The target is a universal stress protein from the Pseudomonas syringae group of bacteria.

Its sequence is: MPYKHILVAIDLTDECDPVIRRASGLAKASGAKLSVVHIVEPIAMAFGGDVPMDLSQLQQQQIDQARQKLAKLEDKYPELENSKSHMVFGQPRQEIHKLAKSEECDLIVVGSHGRHGLALLLGSTANDVLHGAPCDVLAVSLKKPE

The starting design, a 71-residue minibinder, is: SKIEEYFRERFRIQRIAFDTLADLMENNIEEYRKGRRSPAEFIFVSRLSIVILVALSIKALKLLREYIASQ

Modelled complex:
């Protein structure tokens, strides 16, 4: 049964190109809707409840920079013309699962670096998203070609 | 385990925060170099970024000590 609604998660770097191309290709082949999400992780999260100072000015710059990058990305990829874009604040796994559920997505597409060793301590977004996912997850390799 | 998952998530959050700060520091330099940011604003953002870098480093060291103690 073909996919009906694909959610692609991107990190607003040049590495998002293969992820966008794969997700848009699947959406076109299936006649599926395509939604795009970027998760902004505020710097304050690194401090938990023990924030050392007022971070509002720095976090506002973080938000502004992410908004500008998302706008540039939407201009760069005509594949996204008919997609719905989301910029959400929080923890990637939780917000991606939450959005996939609320938008009734049946596929989540994420990038994966394919790291080993220290990746067990540092984690990766693809591994986090897979755990407890509400639907199928496709991890697109971000390994540089040739 | 839940303990390993806890530390994995905390280290990931720390990494993202350092990466974000590095990106903001690079943007501050670029905006100044291109004439879109005054010298006063450039210095202000630079000083704030350095203070946050120190604070993040202290938090990361505390987290690392907690991890070692949990082993």
């Amino acid at each position: 049964m073909p996919y009906k609604h694909i959610l692609v998660a991107i990190d607003l770097t040049d590495e998002c190109d293969p992820v966008i191309r794969r997700a848009s290709g699947l959406a076109k082949a299936s006649g599926a809707k395509l939604s795009v999400v970027h998760i902004v992780e505020p710097i304050a999260m690194a401090f938990g409840g023990d924030v050392p100072m007022d971070l509002s000015q720095l976090q506002q710059q973080q938000i502004d920079q992410a908004r500008q990058k998302l706008a540039k990305l939407e201009d760069k990829y005509p594949e996204l013309e008919n997609s719905k874009s989301h910029m959400v604040f929080g923890q990637p796994r939780q917000e991606i699962h939450k959005l996939a559920k609320s938008e009734e997505c049946d596929l989540i597409v994420v990038g994966s670096h394919g790291r080993h060793g220290l990746a067990l301590l540092l984690g990766s977004t693809a591994n986090d998203v897979l755990h407890g996912a509400p639907c199928d997850v496709l991890a697109v390799s971000l390994k540089k070609p040739e | 385990s839940k303990i390993e998952e806890y530390f994995r998530e905390r280290f990931r959050i720390q990494r993202i925060a350092f990466d974000t700060l590095a990106d903001l520091m690079e943007n501050n330099i670029e905006e100044y170099r291109k004439g879109r940011r005054s010298p006063a604003e450039f210095i202000f953002v630079s000083r704030l970024s350095i203070v946050i870098l120190v604070a993040l480093s202290i938090k990361a060291l505390k987290l690392l000590r907690e991890y070692i103690a949990s082993q």

The site on the target is largely helical. It offers nonpolar side chains such as Ile43, Phe47, Met53 and Leu58, a run of glutamines, and an acidic loop residue, Glu41. The binder meets it with two helices. Every structure and outcome here comes from computation, and none has been checked by experiment. Each step mutates the parent sequence, meaning the best binder so far, and is judged against it.

Does R8M bring about stronger predicted binding than the starting design has? Yes, it does. Arg8, on the binder's first helix, hydrogen-bonds to the backbone of target Leu120 and lies against Gly123, while methionine finds no lasting partner. The contacts do not explain the gain, but R8M enters the parent sequence.

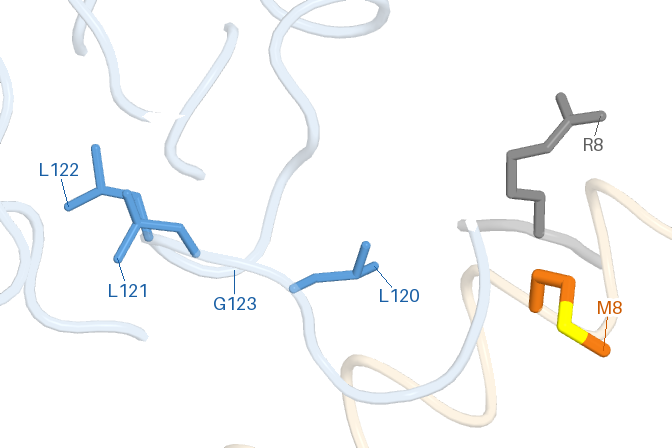
R8M beside target Leu120 to Gly123, with the old side chain in gray, the new one in orange and the target's residues in blue. Only one of the repeated predictions is pictured each time, with dashes for its possible hydrogen bonds; some don't hold up in repeat predictions, and the text doesn't count them.

In which direction does F44K/V45M push predicted binding? Upward, and both mutations are kept. On the binder's second helix, Lys44 only grazes target Gln57, where phenylalanine rested firmly. Met45, however, settles against target Leu58 and Gln61, while valine hardly reached Gln61. The longer nonpolar chain may help, though the two effects cannot be separated.

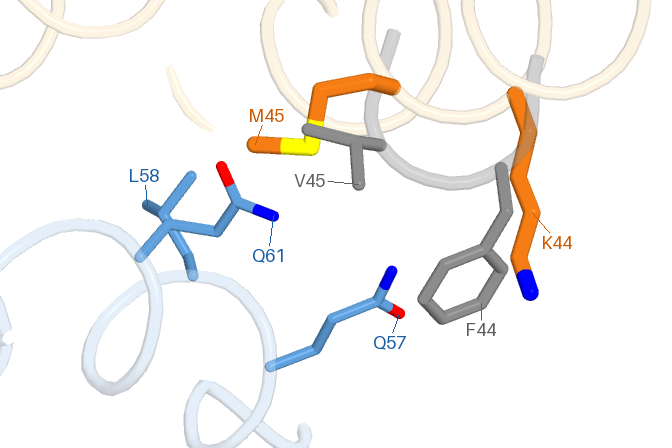
F44K/V45M with target Gln57, Leu58 and Gln61.

How does predicted affinity change with L56V? It falls, so leucine stays. Both side chains meet target Phe47, but elsewhere binder Leu21 and Met45 lose target Leu58, while binder Met8 and Leu21 pick up target Leu121 and Ile43, respectively. The shorter valine perhaps covers the aromatic ring less well and alters how the helices sit.

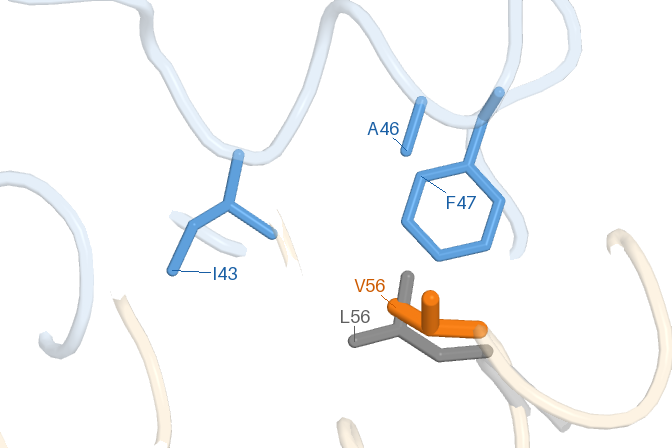
L56V with target Ile43, Ala46 and Phe47.

Does S49I/I52A help, hurt or make no difference? It helps predicted binding, and both mutations carry forward. Binder Ile49 brushes target Leu58, whereas serine had no stable contact. Shrinking binder residue 52 trades target Leu55 and Leu58 for Met53, and a few neighbouring contacts lapse. A small side chain may let this helix sit more comfortably, but either mutation could be responsible.

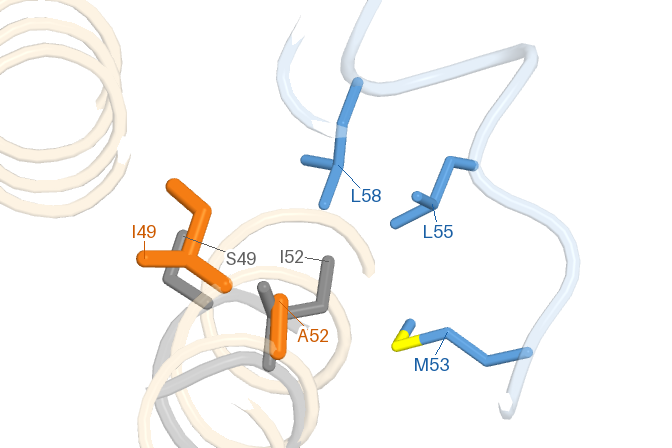
S49I/I52A with target Met53, Leu55 and Leu58.

Is the binder worse after R10E/A55Y than the parent sequence? Yes, it is predicted to bind worse, and the pair is dropped. Binder Arg10 hydrogen-bonds to the backbone of target Met45 and Ala46, and glutamate, which cannot donate such bonds, loses contact. Binder Tyr55 keeps target Phe47 and adds Pro52. The lost bonds are a plausible cost, though tyrosine's bulk may also matter.

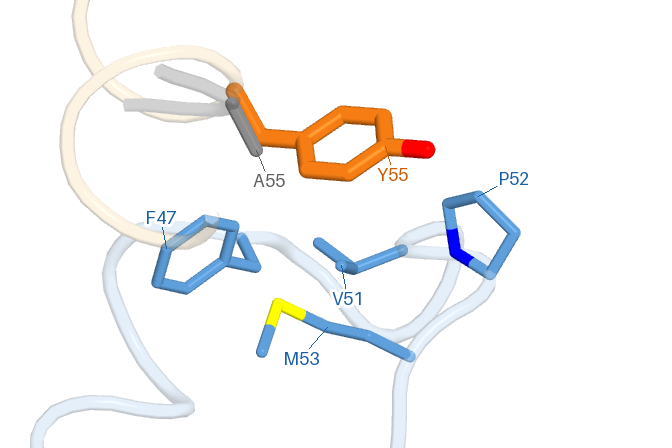
A55Y with target Phe47, Val51, Pro52 and Met53.

Does L24R/N27E/V51K/K59R damage binding? It does; predicted binding suffers badly, and the parent sequence stands. Beforehand, binder Leu24 lies against target Leu58 and Gln61, binder Val51 against target Met53, and binder Lys59 against target Phe47, with binder Asn27 only marginally involved. The variant cannot be placed reliably, so its contacts are unknown. Putting charges at two nonpolar contact positions is a reasonable suspect.

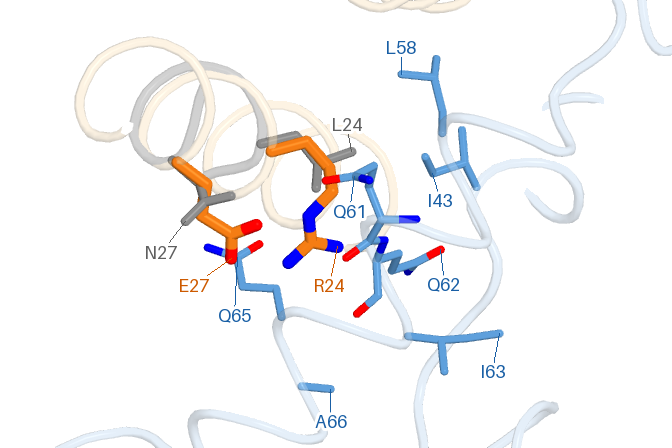
L24R and N27E, laid onto the parent's pose, near target Leu58, Gln61, Gln62 and Gln65.

Does L48W/A52I give stronger binding than the parent sequence? No, predicted binding weakens sharply, and neither is kept. Binder Trp48 holds target Leu58 but loses leucine's contact with Gln57. Binder Ile52 reaches target Leu55 and Leu58 as well as Met53. Touching more residues need not mean fitting better, and two enlarged side chains a helical turn apart may crowd the interface.

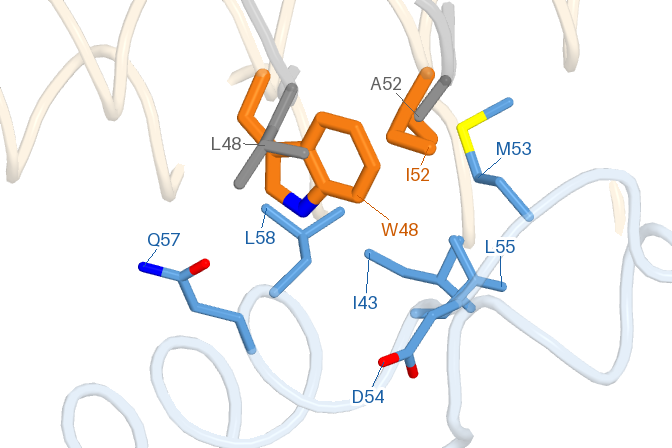
L48W/A52I with target Met53, Leu55, Gln57 and Leu58.

Which way does M8R move predicted binding? Nowhere much, so Met8 remains for now. Methionine skims target Leu121 and Leu122, while arginine sits against both, reaches Gly123 and regains the hydrogen bond to the Leu120 backbone. Methionine's earlier advantage does not show here, which suggests that it depends on the rest of the binder.

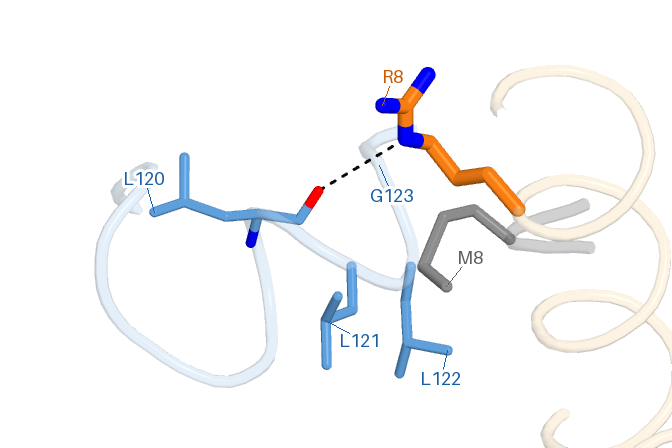
M8R with target Leu120, Leu121, Leu122 and Gly123.

What happens to predicted affinity with M8R/Q14I/A22F/N27E? It rises, and all four join the parent sequence. Binder Glu27 hydrogen-bonds to target Gln61 and leans on Gln65, both of which asparagine scarcely reached. Binder Arg8 meets target Leu122 and Gly123, binder Ile14 gives up a hydrogen bond to the target's Ala46 backbone, and binder Phe22 makes no lasting contact. Glutamate's longer reach toward the glutamine amides is an appealing explanation, but it is not tested alone.

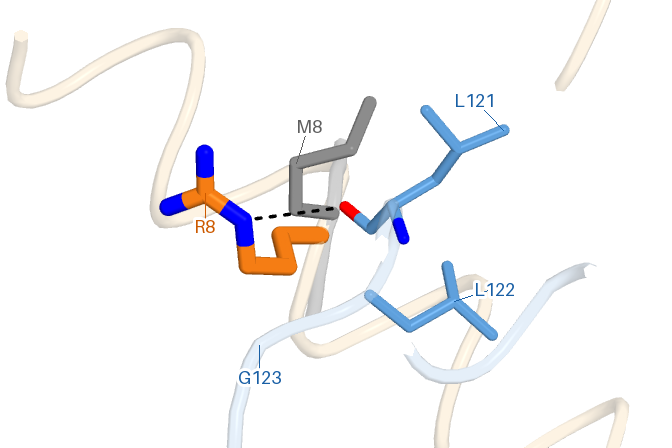
M8R with target Leu121, Leu122 and Gly123.

Is T20I/F22L/L48K/A52I helpful, harmful or neutral? It is predicted to be very harmful, and is discarded. Binder Lys48 swaps leucine's packing against target Gln57 and Leu58 for a hydrogen bond to Gln57, and binder Ile52 extends to target Phe47 and Leu55. Contacts at binder positions 20 and 22 are unchanged, but Glu27 loses its target glutamines. Lost nonpolar packing and renewed bulk at 52 could both contribute.

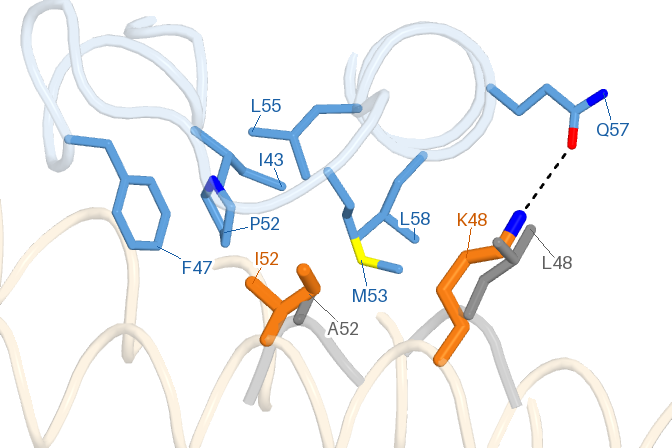
L48K and A52I with target Phe47, Met53, Leu55, Gln57 and Leu58.

Does I49F leave a worse binder than the parent sequence? Yes, it is expected to bind worse, so isoleucine stays. The ring presses on target Leu58, which isoleucine only brushes. Meanwhile binder Glu27 moves its hydrogen bond from target Gln61 to Gln65, and binder Arg8 loses target Gly123. Making room for the ring may disturb the fit elsewhere.

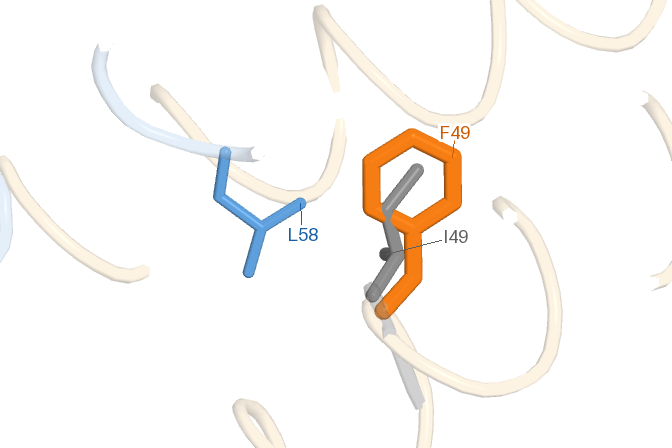
I49F with target Leu58.

Does R15K harm binding? It doesn't; predicted binding is about the same, and the parent sequence keeps arginine. Binder Arg15 has a glancing contact with target Leu122, whereas lysine rests on target Leu118. Both are long and positively charged, and the position appears to accept either.

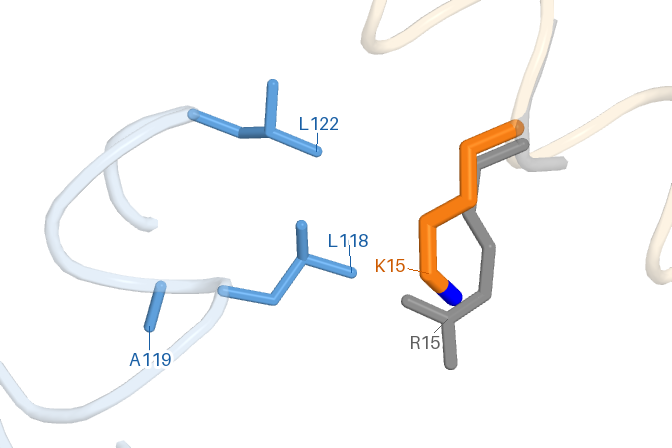
R15K with target Leu118, Ala119 and Leu122.

Does R12M/D23T strengthen binding? No, modelled binding becomes far weaker, and both are rejected. Binder Arg12 forms a salt bridge with target Glu41, while binder Asp23 forms one with target Lys69 and has a backbone hydrogen bond to Gln65. Their neutral replacements make only faint contacts. Pairing opposite charges probably matters, although we cannot tell which pair matters more.

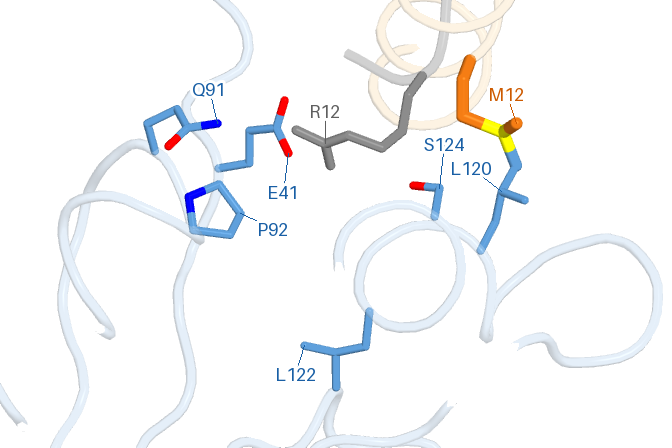
R12M with target Glu41, Gln91 and Ser124.

Where does R8K/F11L/I13L/L24F send predicted binding? Downward, so the parent sequence is unchanged. Binder Lys8 and Leu11 have less contact around target Leu122, while binder Leu13 still meets target Met45 and Ala46. Binder Phe24 adds target Leu58 and Gln62, but hydrogen bonds from binder Glu9 to target Gln91 and binder Asp23 to target Gln65 disappear. These losses may outweigh the ring's broader contact.

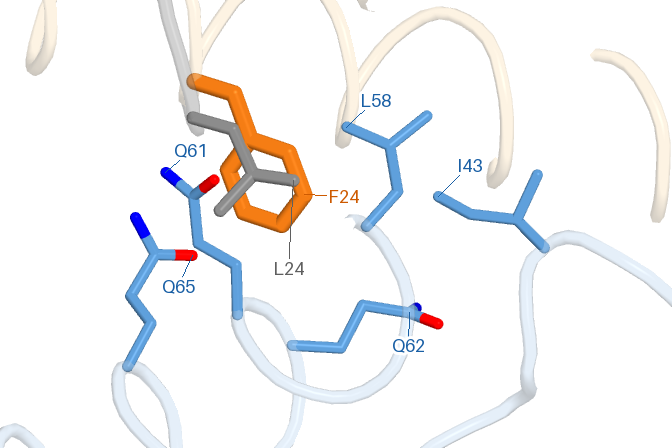
L24F with target Leu58, Gln61, Gln62 and Gln65.

How does predicted affinity respond to R8Y/R12Y/T20E/I49W? It falls steeply, and none is retained. Binder Tyr12 loses the salt bridge to target Glu41, binder Tyr8 keeps target Leu122 but not Gly123, and binder Trp49 merely grazes target Leu58. Binder Glu20 exchanges threonine's packing for a hydrogen bond to target Gln62 and a salt bridge with Arg115. The new charge pair apparently cannot offset the other changes.

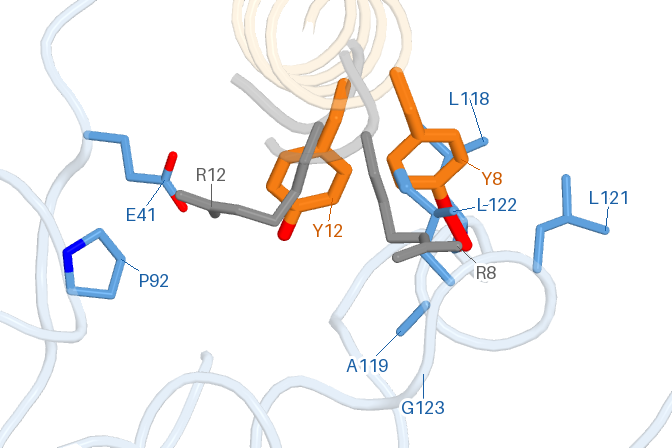
R8Y and R12Y with target Glu41, Leu122 and Gly123.

Would you rate T20I/L24H as helping, hurting or neutral? It hurts predicted binding greatly, and is set aside. Binder Ile20 meets target Ile43 and Gln62, as threonine does. Binder His24 adds hydrogen bonds to target Gln65 and the Leu58 backbone, while binder Asp23 loses its bond to target Gln65. The contacts do not readily explain so large a drop, though stripping water from histidine may carry a cost.

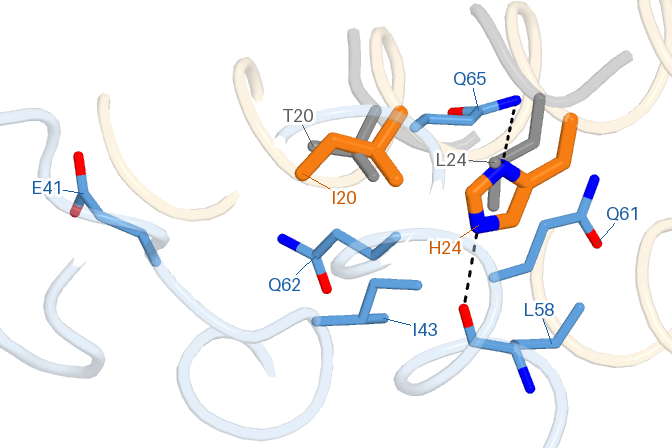
T20I/L24H with target Ile43, Leu58, Gln62 and Gln65.

Is the binder worse off after A17L/L56F? Yes, it is predicted to bind far worse, and neither mutation is adopted. In the parent sequence, binder Ala17 lightly touches target Ile43 and Ala46, and binder Leu56 rests on target Phe47. No dependable bound arrangement emerges for the variant. Both side chains grow, so overcrowding is a plausible cause.

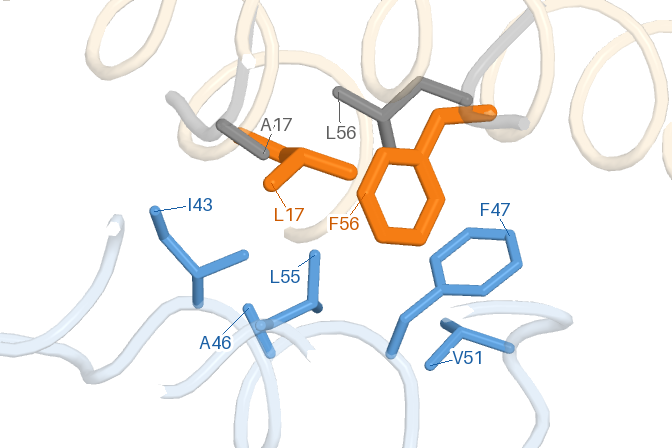
A17L/L56F with target Ile43, Ala46 and Phe47.

Does R12E/L21R impair binding? It does, severely, in the prediction, so the parent sequence stands. The variant's position on the target is uncertain, so we reason from the old contacts. Binder Glu12 would face the like charge of target Glu41, arginine's former partner, and binder Arg21 would bring a charge near nonpolar target Ile43 and Leu58. Either could be costly.

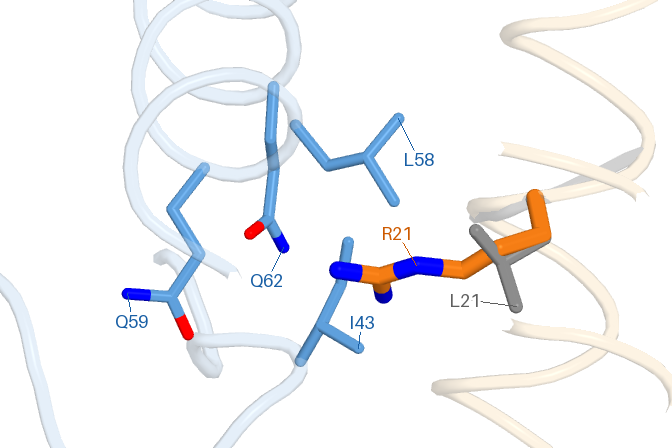
L21R, laid onto the parent's pose, near target Ile43, Leu58, Gln59 and Gln62.

The best design overall carries Q14I/A22F/N27E/F44K/V45M/S49I/I52A, with its original Arg8 restored, and is predicted to bind far better than the start.

Its sequence is: SKIEEYFRERFRIIRIAFDTLFDLMEENIEEYRKGRRSPAEFIKMSRLIIVALVALSIKALKLLREYIASQ

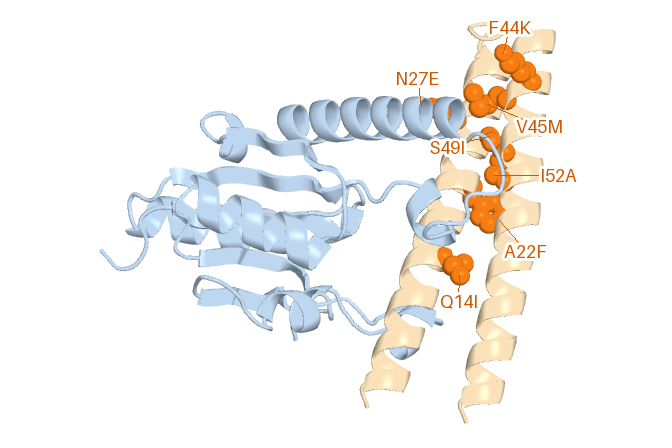
The final complex, with the target in pale blue, the binder in pale orange and the side chains that differ from the start as orange spheres.

What, then, does this target want? On the binder's first helix, the predictions favor complementary polar groups: Arg12 for target Glu41, Asp23 for target Lys69, Arg10 for the target's Ala46 backbone and Glu27 for target Gln61. Between them, binder Ile13, Ile16, Thr20 and Leu24 supply packing. On the second helix, they favor modest nonpolar side chains: Leu48 against target Leu58, Val51 and a small Ala52 against target Met53, and Ala55 and Leu56 against target Phe47. Binder positions 8 and 15 appear to allow some choice.

Single mutations argue against valine at binder position 56 and phenylalanine at 49. The other warnings come from combined mutations and are less certain: the predictions disfavor removing the salt bridges, adding bulk at binder positions 17, 48 or 52, replacing Thr20 or Leu24, and placing charges at 21, 48 or 51.